Binder edits against a Nocardia esterase

A loop tryptophan is the most distinctive residue of this site on a Nocardia esterase, a surface formed mostly by loops bearing prolines, glycines and acidic side chains. The binder is a 74-residue miniprotein that faces it with two helices and their connecting loop. All structures and binding effects described here come from computation, not experiment.

Target sequence, possibly one domain of the enzyme: MHHFARRTAGLIAALAVVTALGAGCDKDKDKNSASATTTTAAATETHTAETKISTPNGEITVAGGVLEKYNQMGGATSPLGMPTGPAKDAPDGGMVQEFDGGAIYSSPTHGTHVVWGEIRKAWEENGGATGKLGYPTSDEFDIAGGKQSDFSGGSITWIDNKTTVTEK

Starting binder: QLQGLSLAEQERLLKAQMRAELKEAQEDYREELSKLPSNIDKDPEVQRVFQRHQRRRERIERRYQRLFRRVRQQ

Computed backbone of the complex, before any changes:
């Protein structure tokens, strides 16, 4: 649980976690609880973990580091929702997979991170992974007064309904 | 959808209809999320939109489960 810059921080995280625990653990299932996502199909077994998710667009595979991040976010029982298509190649050997609530980008050198919402929109308007900001190096996190995501070439903040791009 | 089709055909039609409704719900959800300023799952507005979406999916699935049962009881 992270600090909320907003006053609404209160009791919240514990409750959402409890309801998810009926079938899956809360977000701390990282470490080897890859199967903890409640409705995620079973991985057969593999060193390259993967799962097939039944979606309205058909059965879609989520695998590897993207699957690991997806499960950390809570999988299909989180606002990220279901995958909307297969993983695709991204520049410089990276990968991206789209979900209802955002995208997960994976880079060989910068790790695997979620980009979403107004910050994602500003990032894409600045060229996305091939632009000056490059790949995300963090998920979106709370800061005083708003949100921030870090990228290999800078950062984007969202404060007071305004995104601000800062290049290195 | 039930005009004397075989059982298998009726079930295929119902499955297609269910998928179409779920697809529409998914598209509406993505559109609602795209209008929000933040996508952090702990944001109360994101949670509210998500919970509404989950309830909509559950209602669709329950309705079609009842329809599948009726077709099988013919």
């Amino acid at each position: 649980m992270h600090h909320f810059a907003r006053r609404t921080a209160g009791l919240i995280a514990a409750l959402a976690v409890v309801t998810a625990l009926g079938a899956g653990c809360d977000k701390d299932k990282d470490k080897n609880s890859a199967s903890a996502t409640t409705t995620t199909a079973a991985a057969t077994e593999t060193h390259t973990a993967e799962t097939k998710i039944s979606t309205p667009n058909g059965e879609i595979t989520v695998a590897g580091g993207v699957l690991e991040k997806y499960n950390q976010m809570g999988g299909a029982t989180s606002p990220l929702g279901m995958p909307t298509g297969p993983a695709k190649d991204a520049p410089d050997g990276g990968m991206v997979q789209e979900f209802d609530g955002g995208a997960i980008y994976s880079s060989p050198t910068h790790g695997t991170h979620v980009v979403w919402g107004e910050i994602r929109k500003a990032w894409e308007e600045n060229g996305g992974a091939t632009g000056k900001l490059g790949y995300p190096t963090s998920d979106e996190f709370d800061i005083a007064g708003g949100k921030q995501s870090d990228f290999s070439g800078g950062s984007i903040t969202w404060i007071d309904n305004k995104t601000t791009v800062t290049e290195k | 959808q039930l005009q004397g089709l075989s059982l298998a055909e009726q079930e295929r039609l119902l499955k297609a209809q269910m998928r179409a409704e779920l697809k529409e719900a998914q598209e509406d959800y993505r559109e609602e999320l795209s209008k929000l300023p933040s996508n952090i799952d702990k944001d109360p507005e994101v949670q509210r939109v998500f919970q509404r979406h989950q309830r909509r999916r559950e209602r669709i699935e329950r309705r079609y489960q009842r329809l599948f049962r009726r077709v099988r009881q013919q």

Edits are always to the binder. Each variant is built on and compared with the reference, the best design up to that point.

1. R19W+Q26N is predicted to impair binding. In the reference, R19 on the first helix only grazes target T55 to G58, while Q26 lies against target P56 and hydrogen-bonds to D100. The variant cannot be placed with confidence. Asparagine may be too short to reach D100, but the bulky tryptophan could also be responsible.

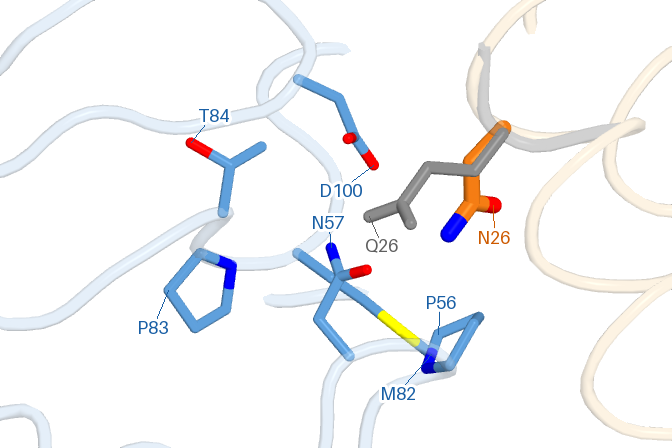
Q26N near target P56 and D100, with the variant laid onto the reference pose; the old side chain is gray, the new one orange and the target's residues blue. Here and below, any dashes link polar atoms that lie close in one sampled model; the text follows the consensus of the predictions, so the two can differ.

2. With N39I+F50V, predicted binding is greatly improved. Loop residue 39 keeps its contact with target W116 and adds P79 and G101. On the second helix, F50 spanned target T77, S78 and P79, whereas valine meets only P79. The pose shifts, bringing binder L33 against target D100. Either edit could account for the gain, and both enter the reference.

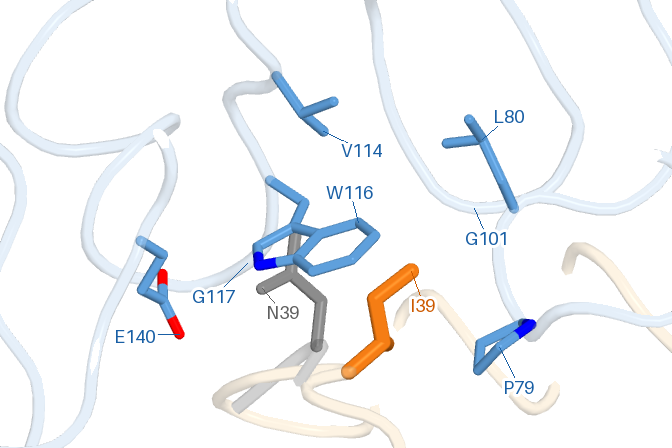
N39I with target P79, G101 and W116.

3. I40P is predicted to be strongly deleterious. I40, in the binder loop, rests on target W116, E140 and K147; proline only brushes P79 and W116, and the binder moves. Proline restricts the backbone and removes its amide hydrogen, which may distort the loop.

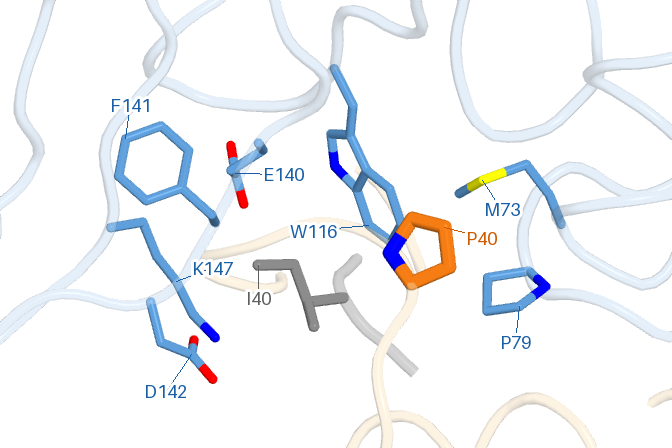
I40P with target W116, E140 and K147.

4. D41Y is less likely to bind, by the model. Aspartate and tyrosine at this loop position both lie against target P79, although the pose shifts. An aromatic ring often pairs well with proline, and the contacts do not explain why it fares worse here.

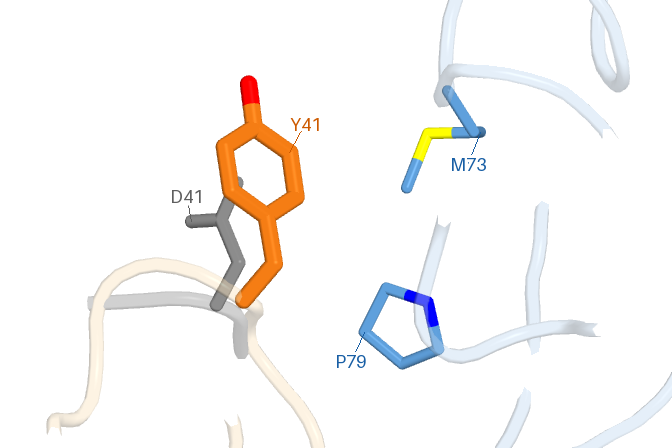
D41Y beside target M73 and P79.

5. I39N is predicted to improve binding and is carried forward. Isoleucine touched target P79, G101 and W116. The restored asparagine stays on W116 and hydrogen-bonds to the backbone of G101, a polar contact that seems worth more than the extra nonpolar surface. The reference now differs from the start only by F50V, so that edit earns the credit for variant 2. The smaller side chain may let the helix settle better over P79.

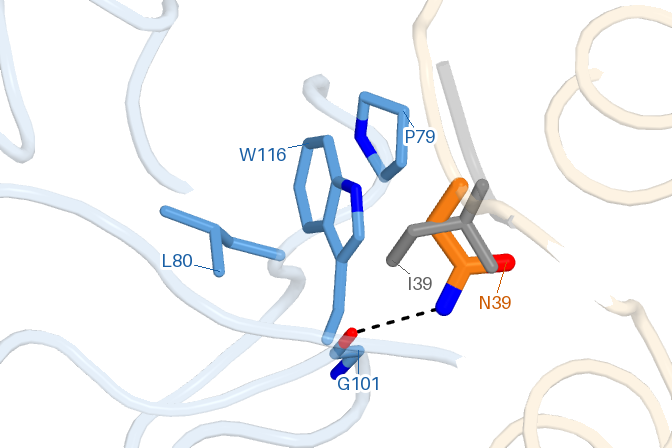
I39N with target P79, G101 and W116.

6. L33M greatly reduces predicted binding. L33, on the first helix, sits against target D100 and G101; with methionine, no reliable pose emerges. Both side chains are nonpolar, which suggests that leucine's compact, branched shape matters.

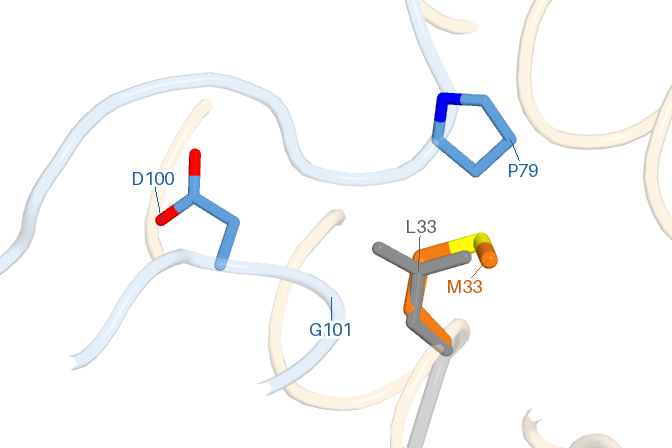
L33M near target D100 and G101, with the variant laid onto the reference pose.

7. K42P is far less likely to bind, by the model. The loop lysine forms a salt bridge with target D142, while proline makes no lasting contact. The pose shifts and the first helix suffers too: binder R19 leaves target P56, and binder R30 loses both T84 and its salt bridge to D100. Such distant losses suggest that proline reshapes the loop.

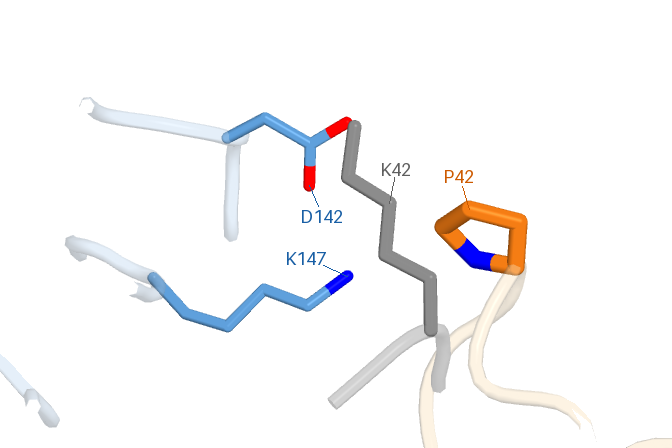
K42P with target D142 and K147.

8. I40S is predicted to be beneficial and joins the reference. Isoleucine lay against target W116, E140, F141 and K147; serine only skims W116, E140 and K147. A small polar residue may suit these charged neighbours while leaving the backbone freer than proline does. The pose shifts and binder K42 loses its salt bridge to target D142, so losing that bridge is unlikely to be the whole explanation for variant 7.

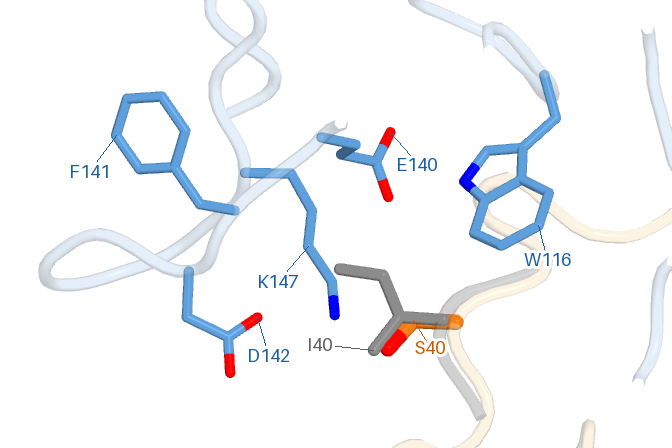
I40S with target W116, E140, F141 and K147.

9. Y29F+R57H leaves predicted binding essentially unchanged, and the reference stands. Without its hydroxyl, residue 29 on the first helix loses a hydrogen bond to the backbone of target P79, but the ring stays on D100. On the second helix, R57 had only marginal contact with target P56 and M82, and histidine has none that persists. The pose shifts. The hydrogen bond appears dispensable, unless the two edits offset each other.

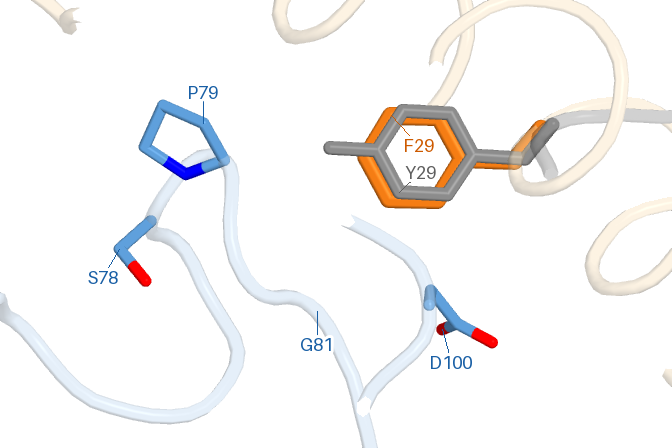
Y29F with target P79 and D100.

10. L33E+N39Y is predicted to impair binding severely. In the reference, L33 lightly touches target P79, D100 and G101, and N39 bonds to the G101 backbone beside W116. The variant has no dependable pose. Glutamate could be repelled by D100, and tyrosine may be too large to replace the asparagine; their effects cannot be separated.

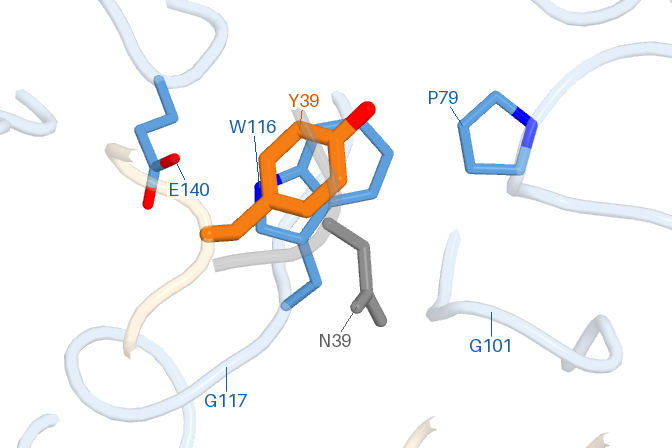
N39Y near target G101 and W116, with the variant laid onto the reference pose.

11. For K23E+D43S, predicted binding is sharply reduced. K23 on the first helix rests on target P56, and loop residue D43 forms a salt bridge with target K147. Neither replacement keeps a stable contact, and the binder adopts a different pose. The lost bridge may matter, as may the charge reversal against a largely acidic site.

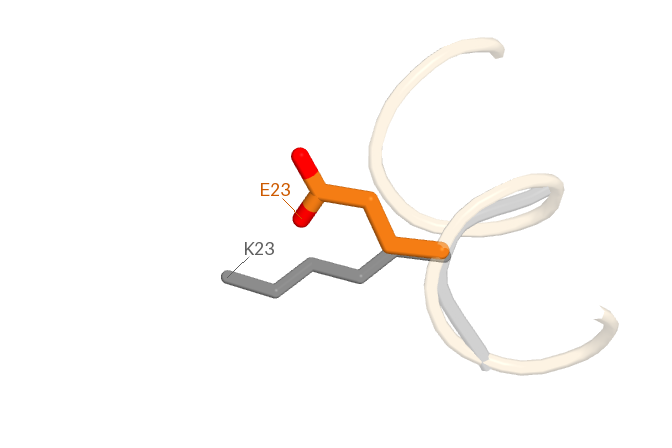
K23E, with the old binder laid onto the new pose and no target residue close enough to be drawn.

12. N39K+V50Y is predicted to be highly deleterious. The edits replace the asparagine that meets target G101 and W116 and the valine that sits on target P79, and no convincing pose results. Lysine is longer than asparagine and lacks its amide group, while tyrosine restores the aromatic bulk that was disfavored at 50. Either could be the cause.

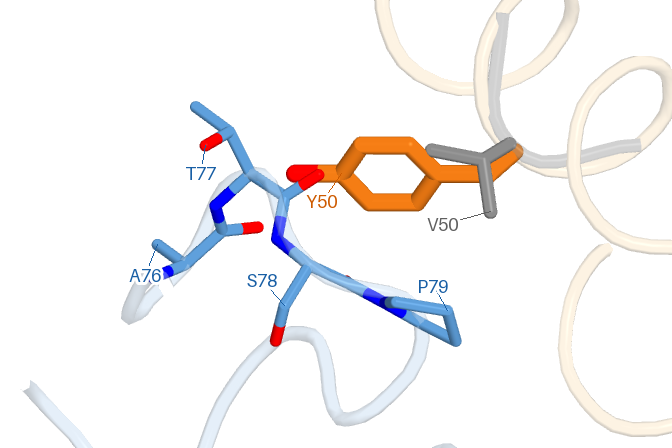
V50Y near target T77, S78 and P79, with the variant laid onto the reference pose.

13. N39F is much less likely to bind, by the model. The ring spreads over target M73, P79, L80, V114 and W116 but gives up the hydrogen bond to G101. The pose shifts and binder L33 settles on target P79, while three polar links break: binder R30 to target D100, binder P37 to the backbone of target E118, and binder S38 to target E140. The added nonpolar contact seems a poor trade for this network.

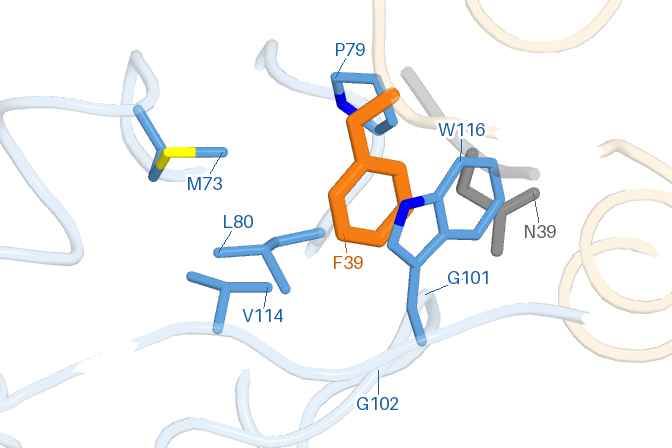
N39F with target M73, P79, L80, V114 and W116.

14. V50G reduces predicted binding drastically. Valine covers target P79; glycine has no side chain to do so, and the binder is no longer placed with confidence. Glycine may also destabilize the helix. Taken with F50V, this suggests that position 50 needs a modest nonpolar side chain.

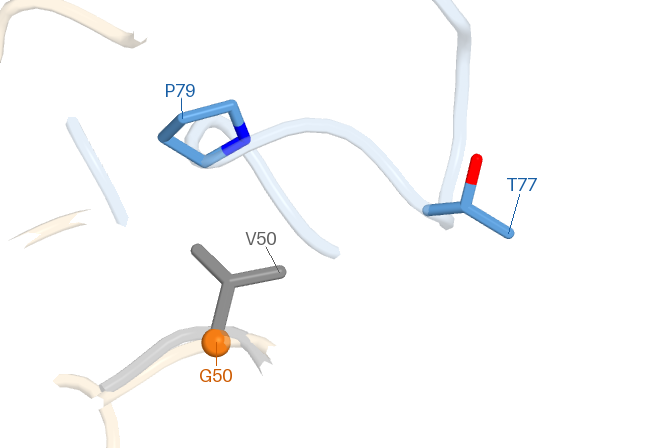
V50G near target T77 and P79, with the variant laid onto the reference pose.

15. L33M, now in the presence of S40, is again predicted to impair binding greatly. Leucine's light contacts with target P79, D100 and G101 give way to firmer contact with P79 alone. The pose shifts and binder Q26 loses its hydrogen bond to target D100. The longer side chain may push the first helix out of position.

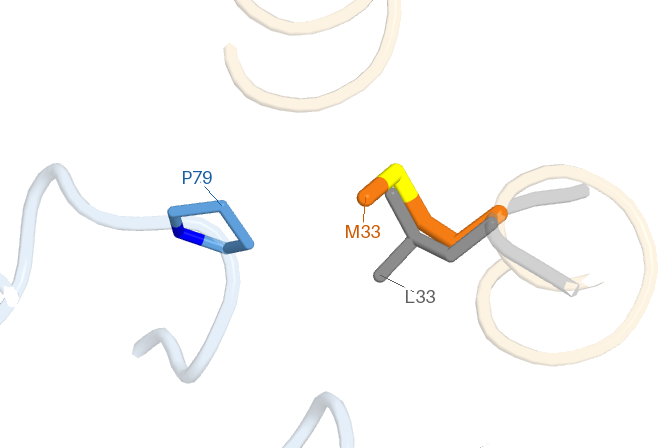
L33M beside target P79, with the old binder laid onto the new pose.

16. R57M is predicted to be neutral and is not kept. Arginine's faint contacts with target P56 and M82 disappear, and in the shifted pose binder Q26 meets M82. As variant 9 also suggests, position 57 appears peripheral.

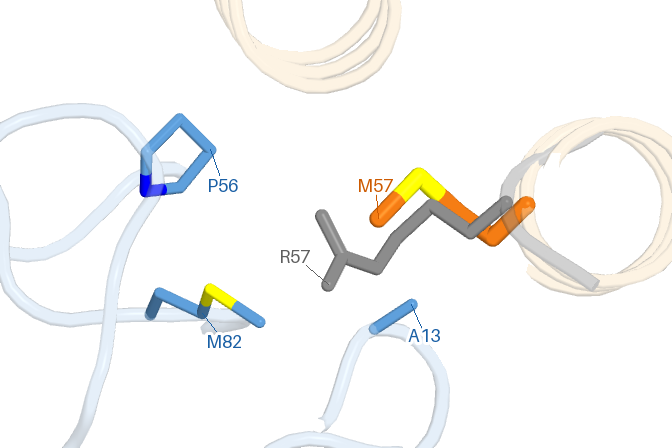
R57M near target P56 and M82.

17. With L33K, predicted binding is greatly reduced. Leucine just reaches target P79, D100 and G101, and the lysine variant yields no trustworthy pose, despite a charge that could complement D100. Every replacement tried here is longer and lacks leucine's nonpolar branching, so shape may matter more than charge.

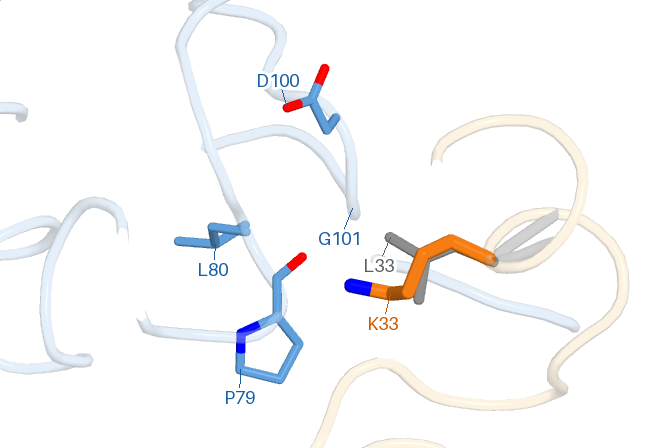
L33K near target P79, D100 and G101, with the variant laid onto the reference pose.

18. R19E leaves predicted binding about the same, and the reference is retained. Arginine lies against target P56, while glutamate only grazes it in a shifted pose. This tolerance of a charge reversal casts some suspicion on Q26N in variant 1, although tryptophan at 19 is never tested alone.

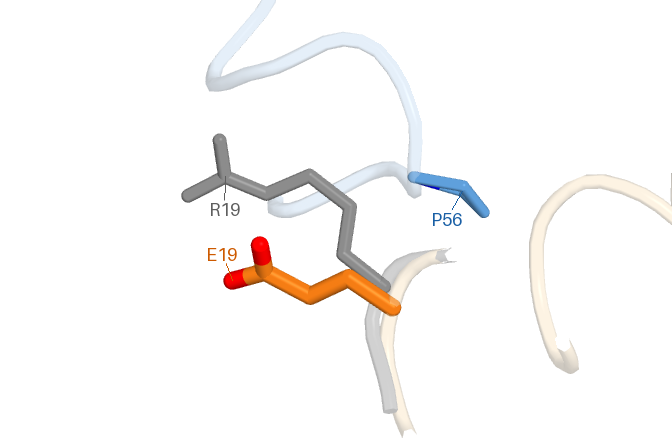
R19E beside target P56.

The best design is variant 8, which differs from the start by I40S+F50V. Its predicted binding is greatly improved over the start, and its interface is modelled with confidence.

Final binder: QLQGLSLAEQERLLKAQMRAELKEAQEDYREELSKLPSNSDKDPEVQRVVQRHQRRRERIERRYQRLFRRVRQQ

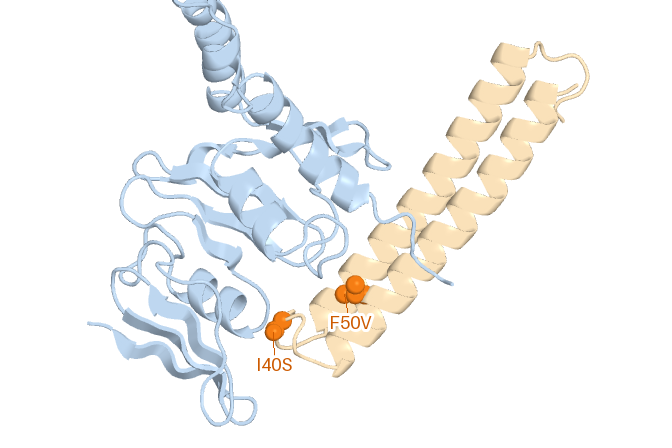
The whole final complex, with the target pale blue, the binder pale orange and the side chains that differ from the start as orange spheres.

Against this target, the predictions favor side chains that fit over those that simply touch more. Target P79 is best met by a modest nonpolar residue at binder position 50, with valine preferred to phenylalanine or glycine and binder V46 and D41 alongside. Position 33 favors leucine near target D100 and G101, even though its contacts are light. In the binder loop, the predictions favor asparagine at 39, lying on target W116 and bonding to the G101 backbone, and a small polar serine at 40.

Polar links complete the modelled interface: binder Q26 and R30 to target D100, P37 to the E118 backbone, S38 to E140, D43 to K147, and Q54 to the T77 backbone. Binder L22 and K23 cover target P56. None of these binder residues is edited alone, so their individual worth is uncertain. Positions 19 and 57 look tolerant, as may be the hydroxyl of Y29. The predictions disfavor proline at 40 or 42, aromatic rings at 39, 41 or 50, glycine at 50, and longer or charged side chains at 33.